Scientist: How does an antibody grip a patch of glycines, prolines and alanines, with little side chain to hold, scattered among aromatic and charged residues? The site belongs to a bacterial DUF2442 domain-containing protein.

The target is: MNTDIKTIKALPDFKLQVELADGSRGVFDLRPHLGHPGMAALTDPAYFSRVTVLLGAATWPGGEDIAPETLAAQLQSLQVA

The starting Fv is: VH: QVQLVESGGGLVKPGGSLRLSCVSSGFTFSDFFLSWVRQAPGGGLEWVANIGMDGGEAYYVDSVKGRFTSSRDNTKNSLFLQLNSLRAEDTGIYYCTRGETPFENWGQGTLVTVSS VL: DVVLTQSPLSLPVILGQPASISCRSSQSLLHKNGNNYLNWFQQRPGQSPRRLIYKASNRASGVPERFSGSGSGTDFTLEISRVEAEDVGIYYCMQQLHEPITFGQGTKVEIK

Structure prediction before any mutation:
């Protein structure tokens, strides 16, 4: 299983549209994770939208990241619809 | 009106346990991560824990890791903190707060006293 | 851990006069999004803490205009332009940029 992110796009309401290197696609909801003490800045929607992929992980310019395995485990599939 | 009401504090010997509760109203409980903050007898404030909206992710200050566990029941608008292996330095007033707009709303607190 | 150092720790004040409290952070609280993640809280005697200022300079809802916050990076100030009797209490700064969340040691404000 390859959990590296191939593409990522910020959506409204702290969601990320994601395609993984293994071809899996889905939406990741960041809101449950905003309780992490280091993620306070991500509550700013303009900053949230600056997400990129660095070394296969979701990353923001201030150094915030999401463990690829965590994101992959909680990804909500779009392929069923 | 936002309300947060803590309960479950009391006097306990070192090594003992307590379970704190926080019941809320006046907001959509499931939309917010929640926090526990404690205040020592000398007045100092210490962040203790955050718990995510779905209860699956909780974060703790190092001094309580492995001893304290936070949980929530969104159907009852309730937040919990299980305090195990209590020490004298855990003595204080424990507040629950809404964490998203950091600590805008605080309960009245519940007193935990750990003493021989 | 980020250490927040408040100065002074005890602040006797005169009604109607200005008062100022300093908070110094051991690490920068300025985020790349342009915000400083420093908050100020007031705790009146016998009450729970109340948020006064968030993101260094924004007054929380219902906070009187006599309270203002300023500063950036590592140095922050809370000012009360004209002290009133209800301003007695302990004031805390708090940072929420770095894990773990930490508070200053508090500044006790009391009337001379």
């Amino acid at each position: 299983m390859n959990t590296d992110i191939k593409t990522i796009k910020a959506l409204p309401d702290f969601k990320l549209q994601v395609e993984l290197a293994d071809g899996s696609r889905g939406v990741f909801d960041l809101r449950p994770h905003l309780g992490h003490p280091g993620m306070a800045a991500l509550t700013d929607p303009a900053y949230f939208s600056r997400v990129t992929v660095l070394l296969g992980a979701a990353t923001w310019p201030g150094g915030e990241d999401i463990a690829p395995e965590t994101l992959a485990a909680q990804l909500q599939s779009l392929q069923v619809a | 009106q936002v309300q947060l009401v803590e309960s479950g504090g009391g006097l306990v010997k070192p090594g003992g346990s307590l379970r704190l509760s926080c019941v809320s109203s006046g907001f959509t409980f499931s939309d917010f991560f929640l926090s526990w903050v404690r205040q020592a007898p000398g007045g100092g404030l210490e962040w203790v824990a955050n718990i995510g909206m779905d209860g699956g992710e909780a974060y703790y200050v190092d001094s309580v890791k492995g001893r304290f566990t936070s949980s929530r029941d969104n159907t009852k608008n309730s937040l919990f903190l299980q305090l195990n292996s209590l020490r004298a330095e855990d003595t204080g007033i424990y507040y629950c707060t809404r964490g998203e707009t950091p600590f805008e709303n605080w309960g009245q607190g519940t007193l935990v006293t750990v003493s021989s | 851990d980020v250490v927040l150092t408040q100065s002074p720790l005890s602040l006797p004040v005169i009604l109607g006069q200005p008062a100022s409290i300093s908070c110094r952070s051991s690490q920068s609280l300025l985020h790349k999004n342009g915000n400083n993640y420093l908050n100020w809280f007031q705790q009146r005697p016998g009450q729970s803490p109340r948020r006064l200022i968030y993101k260094a300079s924004n007054r929380a809802s219902g906070v009187p205009e006599r309270f203002s916050g300023s500063g950036s990076g590592t140095d922050f100030t809370l000012e009360i332009s004209r002290v009133e009797a209800e301003d007695v209490g302990i004031y805390y700064c708090m940072q929420q940029l770095h894990e773990p969340i930490t508070f200053g040691q508090g500044t006790k404000v009391e009337i001379k």

Colleague: It must match both shape and polarity. Every structure and binding change here is computed, with no experimental confirmation. HC and LC mark the antibody's heavy and light chains, each numbered sequentially; unmarked residues are the target's.

Scientist: What comes of LC histidine 31 to tyrosine with LC tyrosine 37 to asparagine, both in CDR-L1?

Colleague: That mutant is predicted to bind far worse. Originally, LC His31 lies against Ala41 and Tyr47 and hydrogen-bonds to Glu64, while LC Tyr37 covers Ala40 and Ala41. The mutant cannot be placed reliably, so its contacts are unknown.

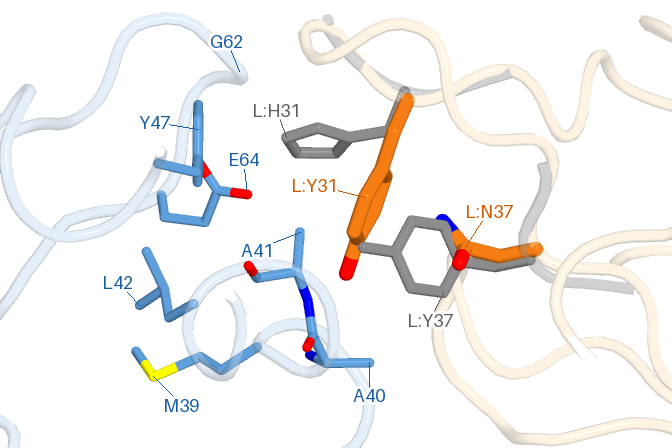
LC histidine 31 to tyrosine and LC tyrosine 37 to asparagine, overlaid on the earlier pose near Ala41 and Glu64, with old side chains gray, new orange and target blue. Dashes in these pictures mark polar contacts in a single prediction; the text goes by what most predictions agree on, which may be fewer bonds.

Scientist: And LC lysine 32 to isoleucine?

Colleague: It is predicted to be beneficial, giving a new working design. The lysine contacts Pro61 and Gly62; isoleucine contacts Tyr47 and Pro61, whose rings plausibly suit a compact hydrophobic neighbor. LC Gln96 meanwhile loses Ala40.

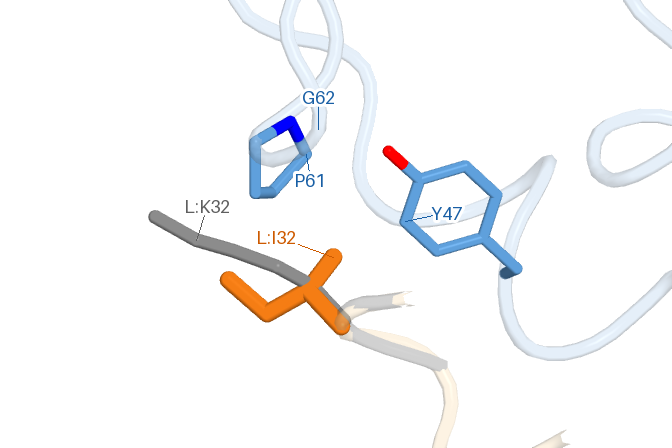
LC lysine 32 to isoleucine, beside Tyr47 and Pro61.

Scientist: What about HC tyrosine 59 to threonine, LC asparagine 33 to tryptophan and LC asparagine 35 to lysine?

Colleague: Predicted binding is far worse than the working design's. Beforehand, HC Tyr59 in CDR-H2 spans Gly35, His36 and Pro37, LC Asn33 meets Tyr47, and LC Asn35 grazes Asp44. No dependable arrangement emerges, and no single mutation can be blamed.

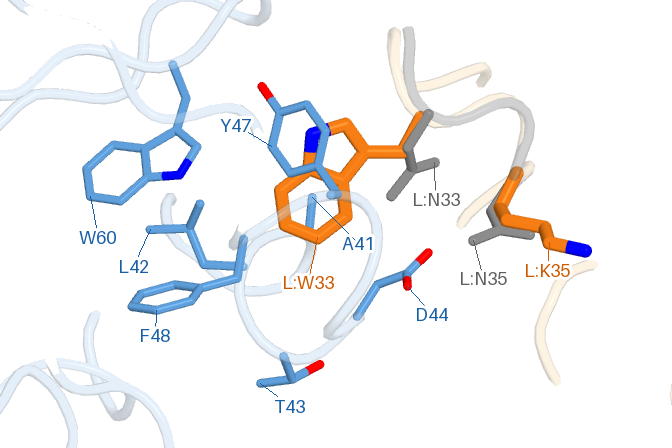
LC asparagine 33 to tryptophan and LC asparagine 35 to lysine, overlaid on the earlier pose near Asp44 and Tyr47.

Scientist: HC glycine 56 to alanine, HC tyrosine 59 to arginine and LC isoleucine 32 to valine?

Colleague: Together they are predicted to be strongly deleterious. HC Ala56 loses a faint Pro32 contact, and HC Arg59 retains only His36. LC Val32 keeps Tyr47 and Pro61, so I suspect the missing aromatic ring, though that mutation isn't isolated.

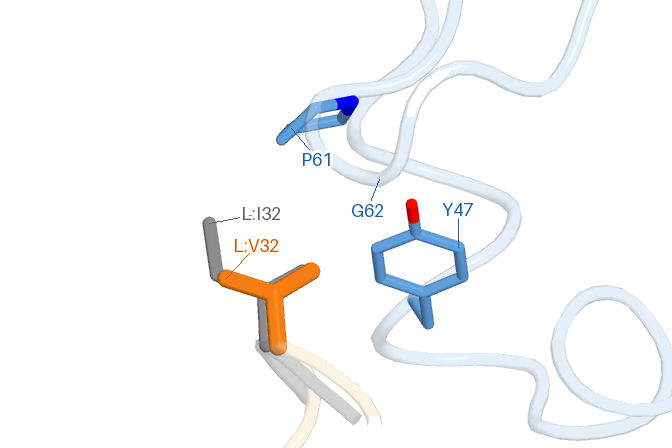
LC isoleucine 32 to valine, beside Tyr47 and Pro61.

Scientist: How does HC asparagine 50 to valine fare with LC asparagine 33 to arginine?

Colleague: The pair is predicted to bind much worse. HC Asn50 hydrogen-bonds to the Gly35 backbone, which valine's side chain cannot do, and arginine adds bulk and charge near Tyr47. Either might matter, but the mutant's placement is uncertain.

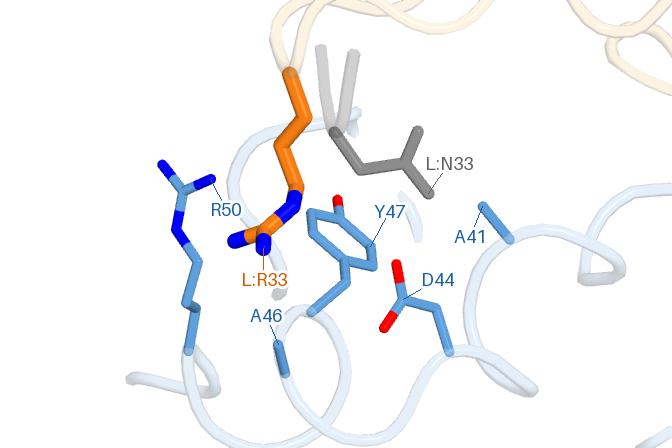
LC asparagine 33 to arginine, overlaid on the earlier pose near Tyr47 and Arg50.

Scientist: Take HC phenylalanine 32 to tryptophan, LC histidine 31 to lysine and LC asparagine 33 to glycine.

Colleague: That set is predicted to be highly deleterious. HC Phe32 has no stable target contact, whereas both replaced LC residues rest against Tyr47. Losing that support may hurt, but no trustworthy structure shows it.

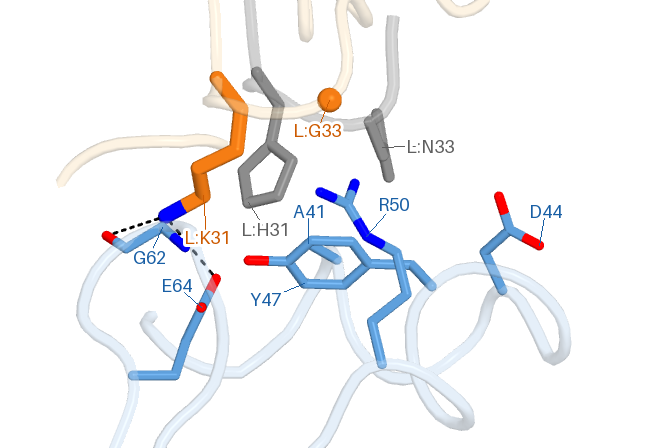
LC histidine 31 to lysine and LC asparagine 33 to glycine, near Tyr47 and Glu64.

Scientist: What does HC glutamate 57 to arginine do?

Colleague: It is predicted to bind worse. This CDR-H2 glutamate only brushes Pro32 and His33, while arginine lies against His33 and hydrogen-bonds to it. The added contact doesn't explain the loss.

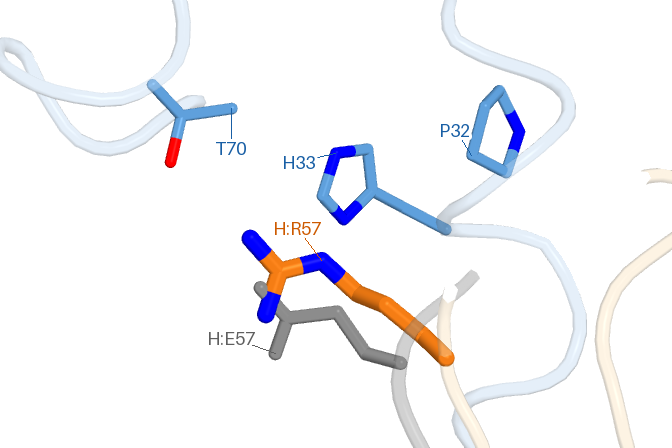
HC glutamate 57 to arginine, beside Pro32 and His33.

Scientist: And HC glycine 52 to valine, in the same loop?

Colleague: The mutation is predicted to be deleterious. Valine turns a glancing contact with Pro32 into packing, and LC Asn35 gains a hydrogen bond to Asp44. Neither explains the outcome; perhaps the loop needs glycine's flexibility.

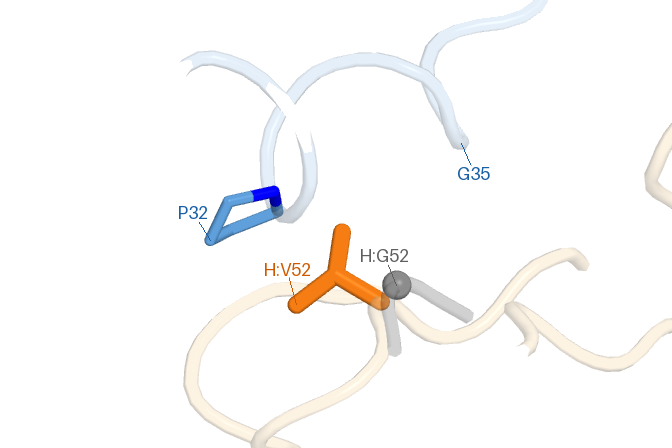
HC glycine 52 to valine, beside Pro32 and Gly35.

Scientist: HC glutamate 57 to methionine, LC asparagine 33 to serine and LC tyrosine 37 to histidine?

Colleague: Worse binding is predicted. HC Met57 remains peripheral and LC Ser33 keeps Tyr47, but LC His37 holds only Ala41. The smaller ring may cover the alanines less well, although LC Gln96 picks up Ala40 and HC Asp54 gains Pro32.

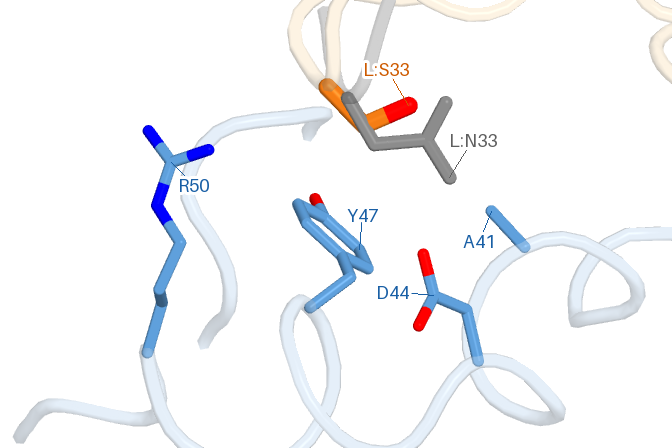
LC asparagine 33 to serine, near Ala41 and Tyr47.

Scientist: How about LC isoleucine 32 to phenylalanine?

Colleague: Phenylalanine is predicted to bind worse. It keeps Pro61 and reaches Arg50 and Gly62 but, like the original lysine, misses Tyr47. That suggests fit against Tyr47 matters more than hydrophobic bulk.

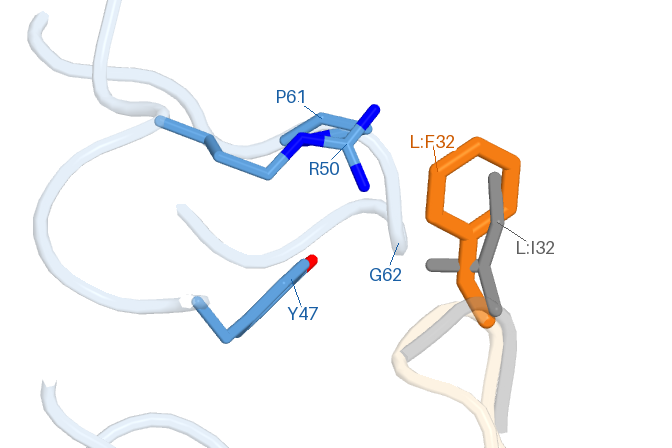
LC isoleucine 32 to phenylalanine, among Tyr47, Arg50 and Pro61.

Scientist: Consider HC tyrosine 59 to glycine, LC tyrosine 37 to phenylalanine and LC leucine 97 to lysine.

Colleague: This mutant is predicted to bind far worse. It removes the ring over Gly35 to Pro37, drops a hydroxyl near the alanines, and puts charge where LC Leu97 skims Pro37 and Gly38. Its own contacts are unresolved.

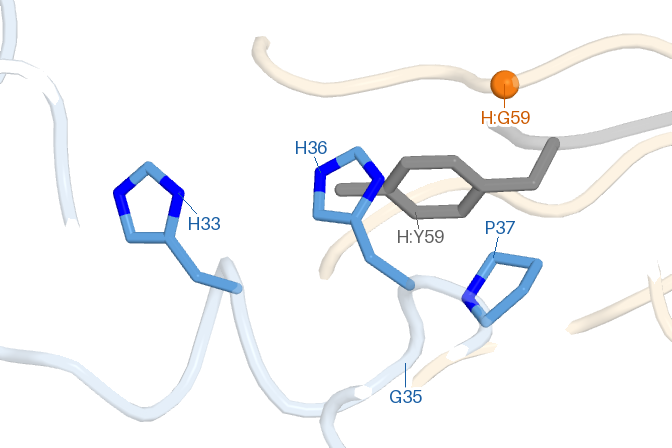
HC tyrosine 59 to glycine, beside Gly35, His36 and Pro37.

Scientist: LC histidine 31 to asparagine with LC tyrosine 37 to phenylalanine?

Colleague: They are predicted to be severely deleterious. Both original side chains meet Ala41, and the Glu64 hydrogen bond is at risk, but without a credible placement the cause stays open.

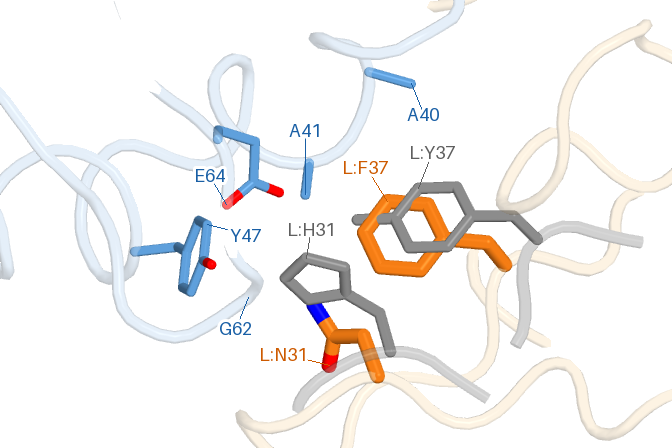
LC histidine 31 to asparagine and LC tyrosine 37 to phenylalanine, near Ala41 and Glu64.

Scientist: What follows from HC leucine 34 to methionine with LC glutamate 99 to aspartate?

Colleague: The mutant is predicted to bind better, and both mutations join the working design. Neither side chain at HC 34 steadily contacts the target. In CDR-L3, the shorter LC Asp99 keeps Pro37, and LC Gln96 regains Ala40. Poorer mutants regain that contact too, so the improvement is largely unexplained.

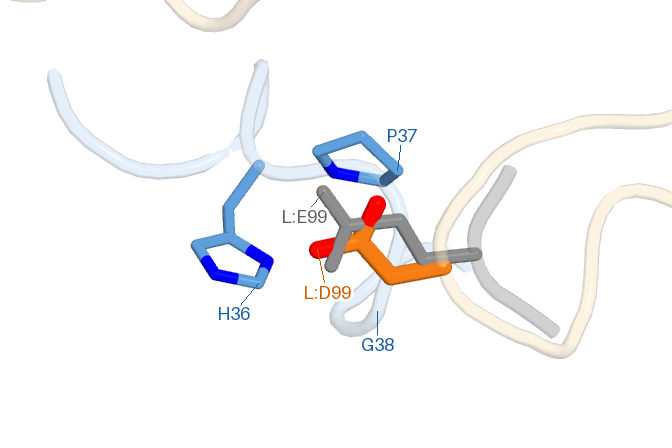
LC glutamate 99 to aspartate, beside Pro37.

Scientist: LC histidine 31 to proline, LC asparagine 35 to serine and LC tyrosine 37 to leucine?

Colleague: Much worse binding is predicted. The antibody shifts: LC Pro31 keeps only Tyr47, LC Ser35 leaves Asp44, and LC Leu37 meets Ala41, Asp44 and Tyr47. LC Ile32 loses both partners, and new backbone hydrogen bonds to Thr43 and Arg50 apparently cannot compensate.

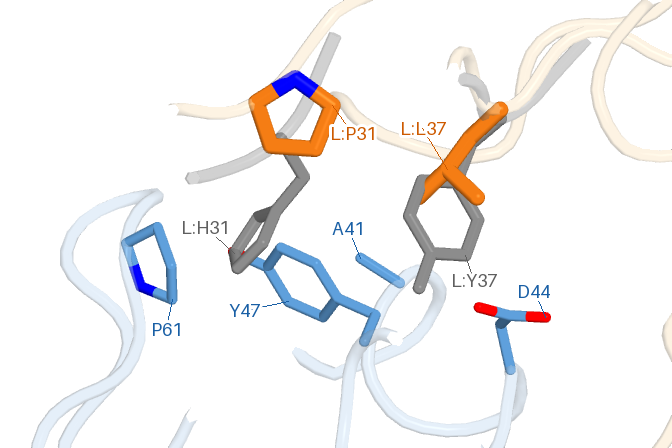
LC histidine 31 to proline and LC tyrosine 37 to leucine near Ala41 and Tyr47, with the old binder overlaid on the new pose.

Scientist: And LC histidine 31 to asparagine alone?

Colleague: It is predicted to be deleterious. Asparagine keeps Ala41 but loses Tyr47 and the Glu64 hydrogen bond, suggesting that histidine's ring supplies both packing surface and polar reach.

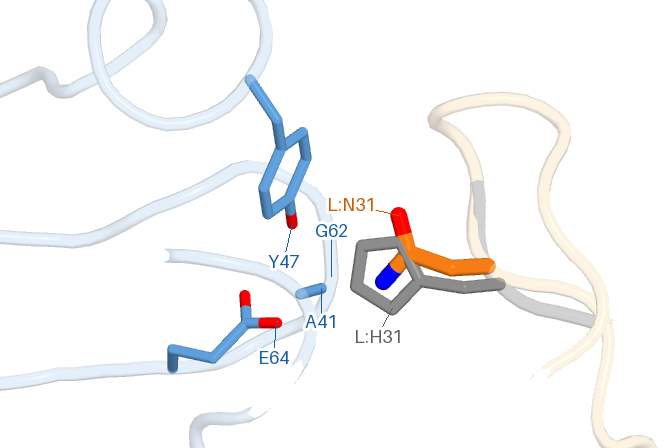
LC histidine 31 to asparagine, near Ala41, Tyr47 and Glu64.

Scientist: What about HC methionine 53 to aspartate, HC threonine 101 to asparagine and LC glutamine 96 to asparagine?

Colleague: The combination is predicted to be beneficial and is kept. HC Asp53 replaces methionine's packing against Arg31 with a salt bridge, a plausible but unisolated cause. HC 101, in CDR-H3, still lacks steady contact. LC Asn96 loosens on Ala40 and brushes Pro37, while HC Asn50 gains packing against Gly35.

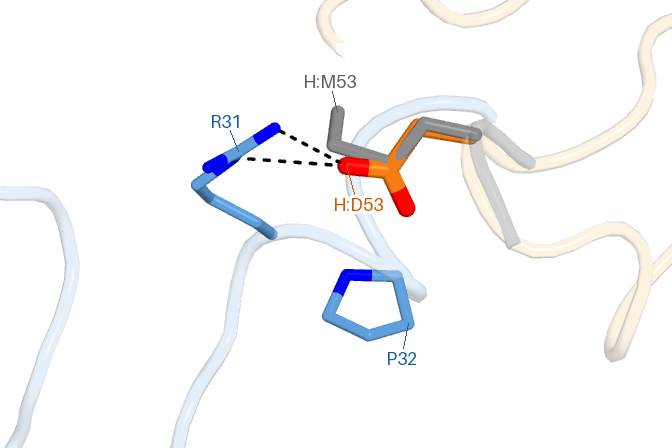
HC methionine 53 to aspartate, beside Arg31 and Pro32.

Scientist: Which design is best overall?

Colleague: That one: VH: QVQLVESGGGLVKPGGSLRLSCVSSGFTFSDFFMSWVRQAPGGGLEWVANIGDDGGEAYYVDSVKGRFTSSRDNTKNSLFLQLNSLRAEDTGIYYCTRGENPFENWGQGTLVTVSS VL: DVVLTQSPLSLPVILGQPASISCRSSQSLLHINGNNYLNWFQQRPGQSPRRLIYKASNRASGVPERFSGSGSGTDFTLEISRVEAEDVGIYYCMQNLHDPITFGQGTKVEIK

It carries HC Met34, HC Asp53, HC Asn101, LC Ile32, LC Asn96 and LC Asp99. Its interface is confidently modelled, and it is predicted to bind far better than the start.

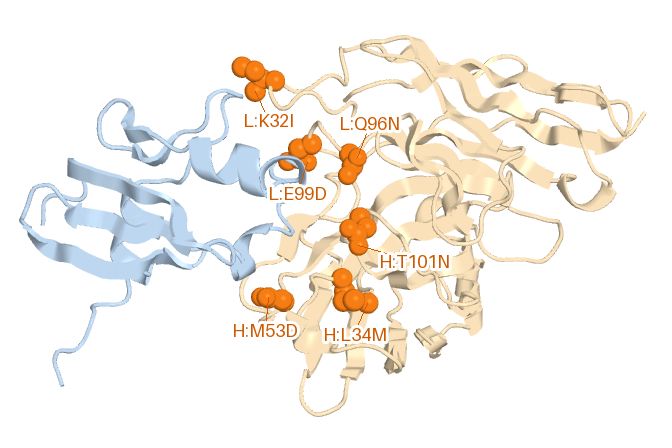
The final complex, with target pale blue, binder pale orange and mutated side chains as orange spheres.

Scientist: So what does this target want?

Colleague: The predictions favor acidic residues facing Arg31, where HC Asp31 and HC Asp53 both form salt bridges. Along Leu34 to Pro37, they favor aromatic cover from HC Phe33, HC Trp47 and HC Tyr59, with HC Asn50 bonding to the backbone and LC Asp99 beside Pro37. They also favor LC His31 reaching Glu64, a compact hydrophobe at LC 32 against Tyr47 and Pro61, and LC Tyr37 over the alanines.

They disfavor phenylalanine at LC 32, valine at HC 52, arginine at HC 57 and replacing LC His31. Keeping HC Asn50, HC Tyr59, LC Asn33 and LC Tyr37 looks prudent, though that evidence comes only from combined mutations.